# Nanobody substitutions against a DUF1330 domain

The target was a DUF1330 domain-containing protein from an Aliiglaciecola species: MRKENKMTQQHPVHVLAQLRIEDKETFMEHYIKPLQRINSRHEVEVVSASFDIDVIEGDAHHNMTAILKFPSRQVFDAWYADDEYQPLIKIRKRLSDPKTASLICINPGMEVQQDAN

The starting nanobody, numbered sequentially along its chain: DVQLVESGGGLVQAGGSLRVSCAASGRIFLYIAMGWFRQAPGKEREFVAAISLRGGSTYYADSVKGRFTISRDSAKNTVYLQMNSLKPEDTAVYYCAAFYFVLDPKKLKADEVSYWGQGTQVTVSS

Predicted complex (target, then binder):
């Protein structure tokens, strides 16, 4: 098989976090600020992150949304498994509403066939 | 892992104009916004302007809205603050700032800044 880890590493993945955080000051101080150091040793891009969310359609119970981009699933897996990130995951879960919180990895999809010419 | 270098400060007459620049290097992709704060003698740092590094949305303090314009050259990773109709009360050290995360883009605070530049002095004479 010729399609191996190199092709997987060339396919970016996106991660969507949707959280309800009431104690924003503790979230910033005890989760976001320490996370910067962990992110600095991984190839993670913060595409968007905000508490300023407008609901266009439907009901949304989250007050924070973040979109991250990783160059491959393997890089995301390494970031999520980082030993120094593990205590931060516990803090994030403690500070967020477990009934509405989600962290999903959006794997590469099929290319939409569109004639751009 | 980001270095921010300000330039373009100086002395200018009231009513005049000045442009300050902030060149960013390093892992800039970790940050979602850059902006400017200023600190006059005896005062705390106050927000001036910010720009999103993704969509280019801009935000201004009320005291500078209409007079100052923030812009970005993404090819150079440089953010500019064009300051027009300068007043003596604009006199301050202007600090470049990078934001990893923003709690409220309508109320940006100094304690939310992830990385600061060293500052550049702007002096507006009467």
């Amino acid at each position: 098989m010729r399609k191996e880890n190199k092709m997987t590493q060339q396919h970016p993945v996106h991660v969507l976090a949707q959280l309800r955080i009431e104690d924003k000051e503790t979230f910033m101080e005890h989760y976001i600020k320490p996370l910067q150091r962990i992110n600095s040793r991984h190839e993670v891009e913060v595409v968007s992150a905000s508490f300023d969310i407008d609901v266009i359609e439907g009901d949304a119970h989250h007050n924070m949304t973040a979109i991250l981009k990783f160059p491959s699933r393997q890089v995301f897996d390494a970031w999520y498994a980082d030993d120094e990130y593990q205590p931060l995951i516990k803090i994030r879960k403690r500070l967020s509403d477990p009934k509405t919180a989600s962290l999903i990895c959006i794997n590469p999809g099929m290319e939409v066939q569109q004639d751009a010419n | 892992d980001v270095q921010l270098v300000e330039s373009g400060g100086g002395l200018v007459q009231a009513g005049g104009s000045l442009r300050v620049s902030c060149a960013a290097s390093g892992r800039i992709f970790l940050y979602i916004a850059m902006g400017w704060f200023r600190q006059a003698p005896g005062k705390e740092r106050e927000f001036v302007a910010a720009i999103s590094l993704r969509g280019g949305s801009t935000y201004y303090a009320d005291s500078v809205k209409g007079r100052f314009t923030i812009s970005r050259d993404s090819a150079k990773n440089t953010v500019y603050l064009q300051m027009n109709s300068l007043k003596p009360e604009d006199t301050a050290v202007y600090y470049c700032a990078a934001f990893y995360f923003v709690l409220d883009p309508k109320k940006l605070k100094a304690d939310e800044v992830s990385y600061w530049g060293q500052g550049t002095q702007v002096t507006v004479s009467s």

Every structure described here, and every gain, loss or tie, is a computational estimate rather than a measurement.

## Nonpolar positions in CDR1 and CDR3

The first variant, F29M in CDR1, was predicted to bind better than the starting design. That design could not be placed reliably on the target, whereas the variant settled with Met29 against target Glu45, on a strand. A flexible side chain may have fitted there more easily than phenylalanine, but there were no earlier contacts to compare. This variant became the incumbent, the best design so far.

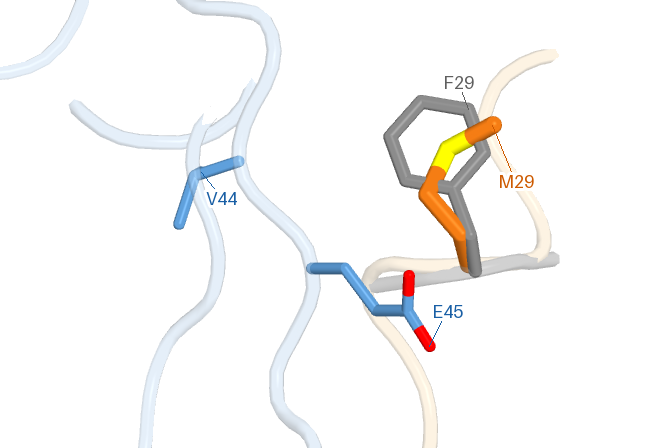
F29M near target Val44 and Glu45, with the old side chain in gray, the new one in orange and target residues in blue. In every panel, a dashed line is a polar contact in that particular model; the text follows the consensus of the predictions, so the two can differ.

Pairing L30E in CDR1 with S114N in CDR3 had a strongly negative predicted effect. Leu30 had rested against target Asn39, Ser40 and Val44, and Ser114 had hydrogen-bonded to target Gln36. The variant had no dependable binding mode. A carboxylate may have been costly in leucine's place, although either substitution could have been responsible.

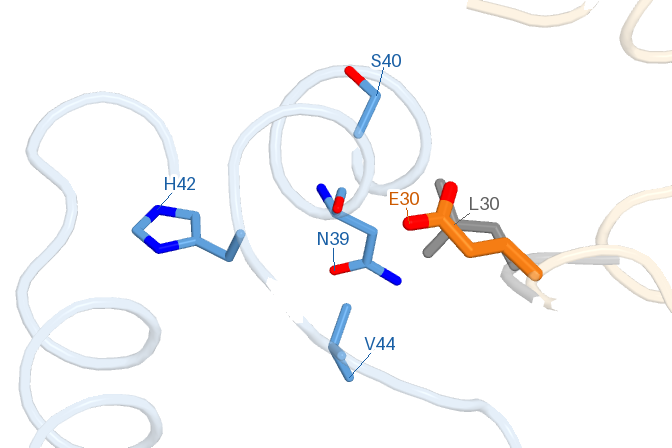
L30E with target Asn39, Ser40, His42 and Val44.

F101Y with L103G, both in CDR3, came out far behind in the prediction. Phe101 had covered a largely hydrophobic target patch of Met28, Ile32, Ala49, Ser50, Phe51 and Met64, with Leu103 sharing Met28 and Phe51. The variant's placement was uncertain, plausibly because it added a hydroxyl to this patch while removing a nonpolar side chain.

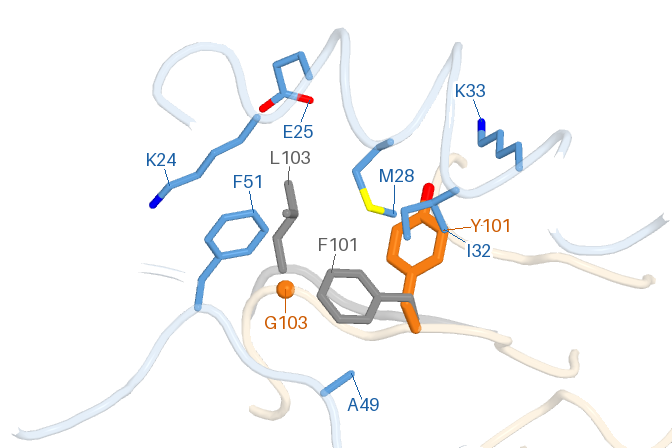
F101Y and L103G laid onto the earlier design's pose, near target Met28, Ile32, Ala49 and Phe51.

## CDR1 and the surface around target Asn39

M29Y was predicted to be harmless, and Met29 stayed. Tyrosine only grazed target Glu43 and Glu45. Binder Arg27 moved its hydrogen bond from the backbone of target His42 to Ser40, while binder Leu30 traded target Asn39 for Glu43. Since a ring was tolerated here, bulk alone could not explain the earlier gain over phenylalanine.

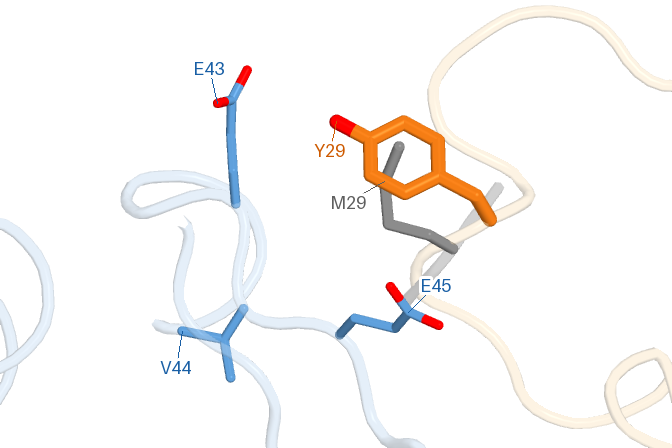
M29Y with target Glu43, Val44 and Glu45.

The CDR1 substitutions L30S and I32L together came out level in the prediction and were not kept. Ser30 replaced leucine's contacts with a backbone-to-backbone hydrogen bond to target Val46, and binder residue 32 shifted from Val46 to target Gln36. Binder Tyr31 reached target Asn39 and Ser40, but the hydrogen bonds from binder Tyr100 to Asn39 and Ser114 to Gln36 disappeared. Gains and losses apparently balanced.

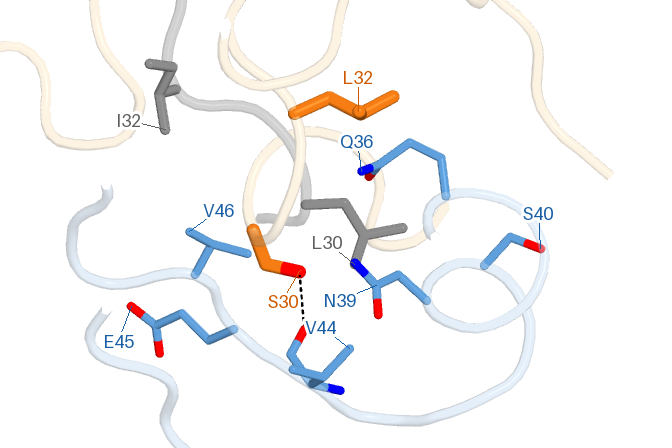
L30S and I32L near target Gln36, Asn39, Ser40 and Val46.

For L30I, the predicted effect was neutral, so the incumbent stood. Isoleucine met the same target residues as leucine, Asn39, Ser40 and Val44, suggesting that branching mattered little here.

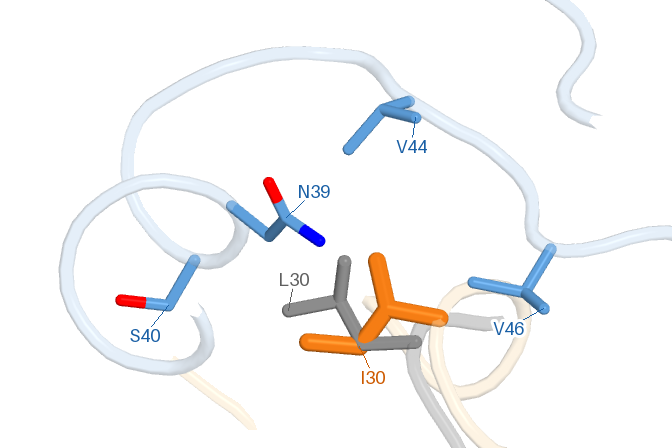
L30I with target Asn39, Ser40, Val44 and Val46.

Combining L30S with Y100G in CDR3 was predicted to boost binding greatly, and this variant became the incumbent. Tyr100 had lain against target Ile32, Gln36 and Val46 and hydrogen-bonded to Asn39. Gly100 merely brushed Ile32 and Gln36, Ser30 retained only Asn39, and binder Ser114 lost its bond to Gln36. However, binder Arg27 gained contact with target Ser40 and His42, and Tyr31 with Gln36. Removing bulk may have let CDR1 settle against the helix. L30S had brought no gain alongside I32L, which pointed toward Y100G or the combination, but neither substitution was tested alone.

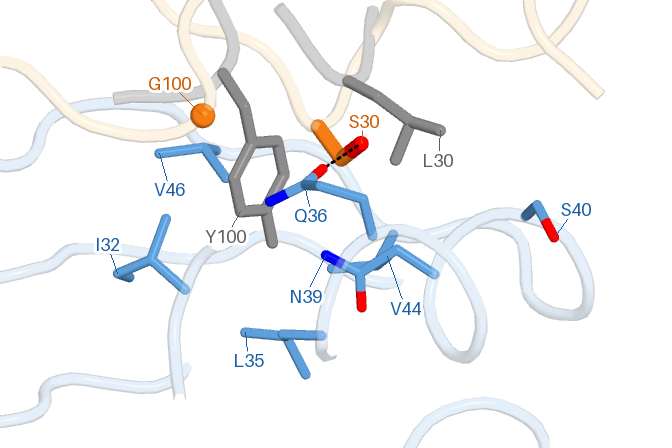
L30S and Y100G near target Ile32, Gln36, Asn39 and Val46.

## CDR3 around target Met28

The variant carrying E112Y was predicted to bind much worse. Glu112 had leaned on target Met28, and with tyrosine no reliable complex emerged. The ring may have been too large, or the negative charge may have mattered near target Lys33; the contacts did not settle this.

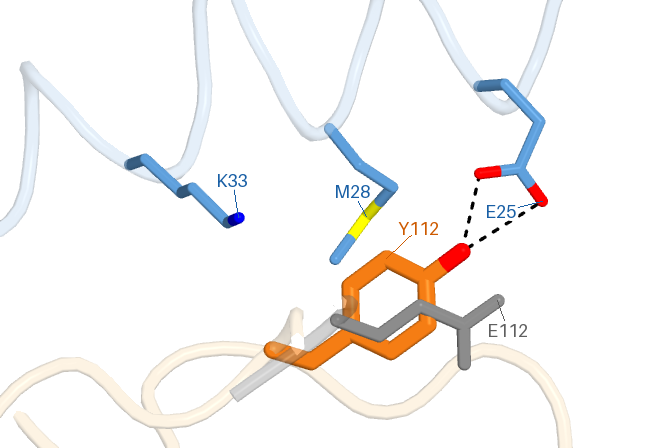
E112Y with target Glu25, Met28 and Lys33.

F101L with L103I came out far ahead in the prediction, giving a new incumbent. Leu101 kept target Phe27, Met28, Ile32, Ala49 and Phe51 but gave up Ser50 and Met64. Ile103 touched target Lys24, Met28 and Phe51, as leucine had. With no new partners to explain the gain, a reasonable inference was that this aliphatic pair fitted the hydrophobic patch more comfortably. The credit belonged to the pair.

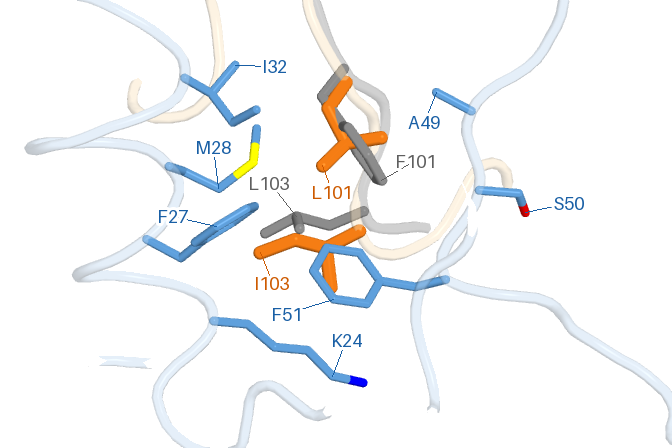
F101L and L103I near target Lys24, Phe27, Met28, Ile32 and Phe51.

## Polar contacts across the CDRs

R27K in CDR1 with S114V in CDR3 was predicted to diminish binding. Arg27 had hydrogen-bonded to the backbone of target Ser40 and lain along Ser40, His42 and Glu43, whereas lysine made just a bond to the His42 backbone. Val114 pressed more closely on target Lys33 and Gln36 than serine had, but binder Ser30 and Tyr31 lost their hold on Gln36, and Ser30 also left Asn39. New CDR3 contacts apparently did not make up for a looser CDR1.

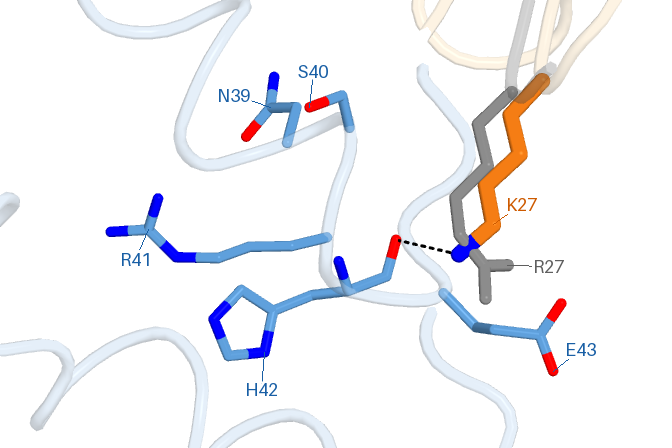
R27K near target Ser40, His42 and Glu43.

S30F with R54L in CDR2 was predicted to be very harmful. Ser30 had hydrogen-bonded to target Gln36 and touched Asn39; phenylalanine lay against Gln36 and Val46 without that bond. Arg54 had formed a salt bridge with target Glu45 and a hydrogen bond to the Val46 backbone, while leucine only skimmed target Ser48. Neither new side chain could donate a hydrogen bond, a likely cost, though the blame could not be divided.

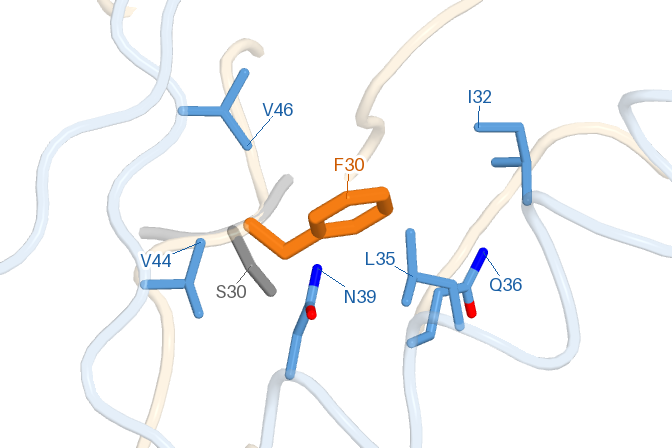
S30F near target Gln36, Asn39 and Val46.

Introducing L101Y and D111L into CDR3 left the variant far behind in the prediction. Leu101 had occupied the hydrophobic patch, and the backbone of Asp111 had hydrogen-bonded to target Lys33. No trustworthy arrangement remained. Both variants with Tyr101 had now fared poorly, consistent with an unwelcome hydroxyl, but each carried another substitution.

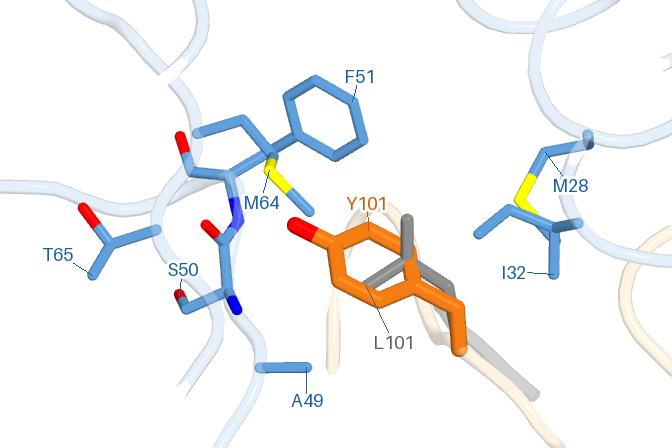
L101Y near target Met28, Ile32, Ala49, Phe51 and Met64.

## The CDR3 periphery and CDR2

V102I with K106N made no real difference to predicted binding, and the incumbent remained. Binder Val102 had been at the fringe of target Met28 and Phe51, and isoleucine just brushed Phe51. Position 106 had no lasting target contact with either side chain, so little was apparently at stake. Binder Glu112 lost its contact with Met28 without evident cost.

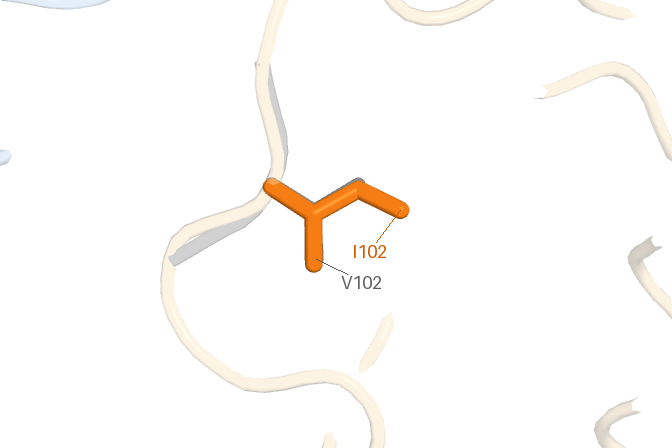
V102I, with no target residue close enough to be drawn.

L108I was likewise predicted to be harmless and was not adopted. Neither side chain engaged the target steadily. The hydrogen bond from binder Ser30 to target Gln36 disappeared, suggesting that this bond alone was dispensable.

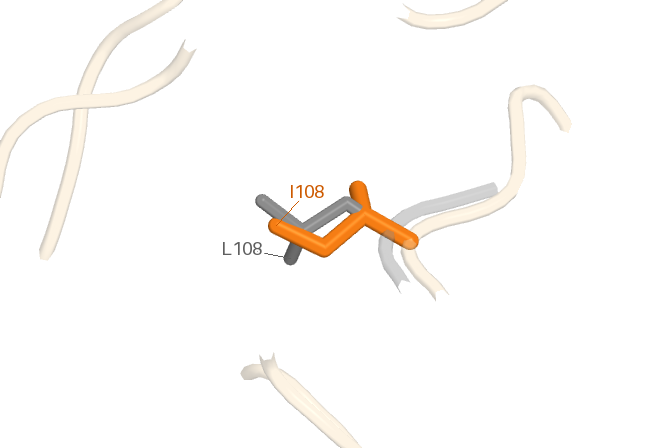
L108I, with no target residue near enough to be shown.

With R54K and V102Y, predicted binding held steady, leaving the incumbent in place. Lys54 lost the salt bridge to target Glu45 but preserved the bond to the Val46 backbone. Tyr102, like valine, hardly met target Met28 and Phe51, while binder Ile103 gained target Glu25. Set beside the Leu54 variant, this hinted that a positive hydrogen-bond donor mattered more than the salt bridge itself.

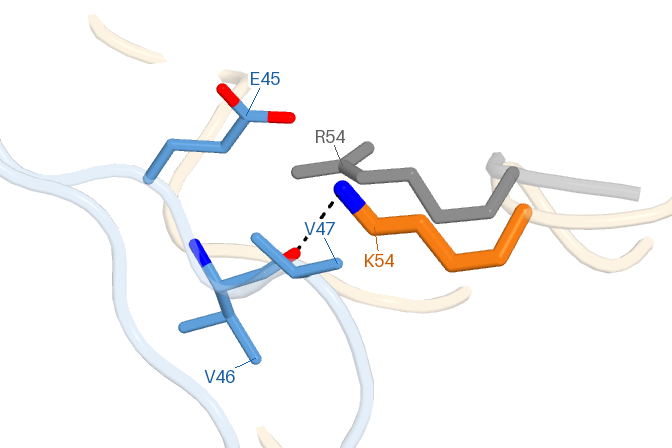
R54K with target Glu45, Val46 and Val47.

## The helix bearing target Lys33 and Gln36

Y31R in CDR1 with E112R in CDR3 had a large negative predicted effect. Tyr31 had rested on target Gln36 and Glu112 on target Met28, and the variant could not be positioned with confidence. Added positive charge near target Lys24 and Lys33 may have been unfavorable. Both tested replacements of Glu112 were larger and lacked its negative charge, although Y31R might also have contributed here.

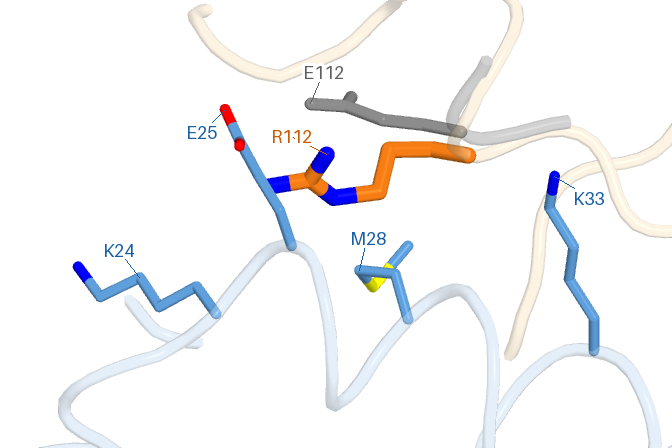
E112R laid onto the earlier design's pose, with target Lys24, Glu25, Met28 and Lys33.

D111S tied with the incumbent in the prediction and was not retained. Serine kept the hydrogen bond to target Lys33, which came from the binder's backbone and so did not require aspartate's side chain.

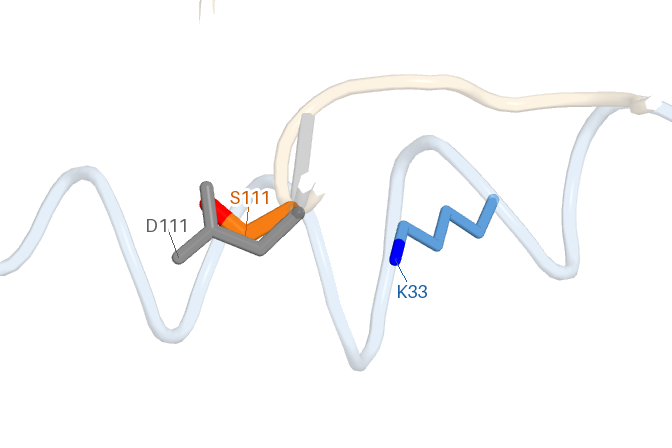
D111S with target Lys33.

The CDR3 variant carrying L101P and V113M was predicted to bind far worse. Pro101 touched target Ile32, Ala49 and Met64 but lost Phe27, Met28 and Phe51, while Met113, like valine, only grazed target Lys33. Despite some new contacts elsewhere, binder Ile103 left target Phe51, and CDR1 lost contacts with target Glu45 and Gln36. Proline's short ring and constrained backbone were the likelier cause, though it was not tested alone.

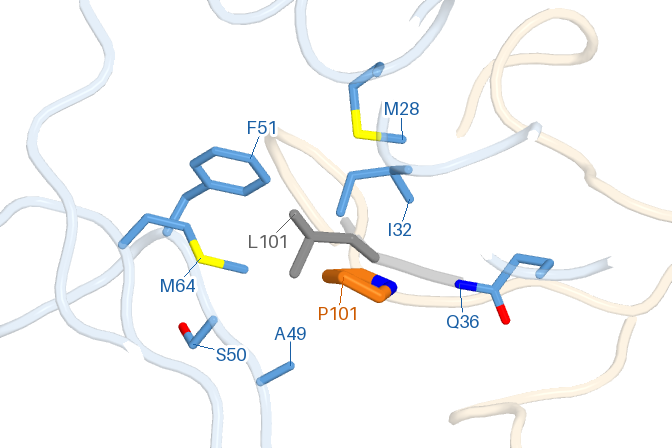
L101P near target Met28, Ile32, Ala49, Phe51 and Met64.

## The whole interface

The best design carried F29M, L30S, Y100G, F101L and L103I. It came out far ahead of the start in the prediction, with a confidently modelled interface.

Its sequence was: DVQLVESGGGLVQAGGSLRVSCAASGRIMSYIAMGWFRQAPGKEREFVAAISLRGGSTYYADSVKGRFTISRDSAKNTVYLQMNSLKPEDTAVYYCAAFGLVIDPKKLKADEVSYWGQGTQVTVSS

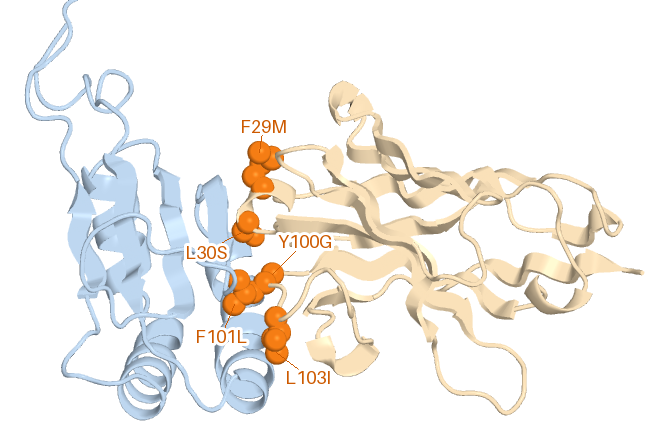
The final complex, with the target in pale blue, the binder in pale orange and side chains that differ from the start as orange spheres.

In CDR3, the predictions favored the aliphatic pair Leu101 and Ile103 on the hydrophobic patch around target Phe27, Met28, Ile32, Ala49 and Phe51, with Glu112 retained beside Met28. Tiny Gly100 was favored together with Ser30 in CDR1. The rest of the CDR1 contact came from Arg27 at target Ser40, Tyr31 at target Gln36, Ile32 at target Val46, and Met29, which touched target Glu45 and bonded backbone to backbone with Val46. In CDR2, arginine or lysine at 54 supplied another bond to the Val46 backbone. Binder positions 102, 106, 108 and 111 tolerated the neutral swaps described above.

The predictions argued most directly against tyrosine at binder position 112. From paired substitutions, and so less certainly, they disfavored tyrosine or proline at 101, glycine at 103, glutamate or phenylalanine at 30, leucine at 54, lysine at 27, and arginine at 31 or 112. Overall, they favored well-fitted nonpolar side chains on the patch and hydrogen bonds to the target's backbone over simply adding contacts.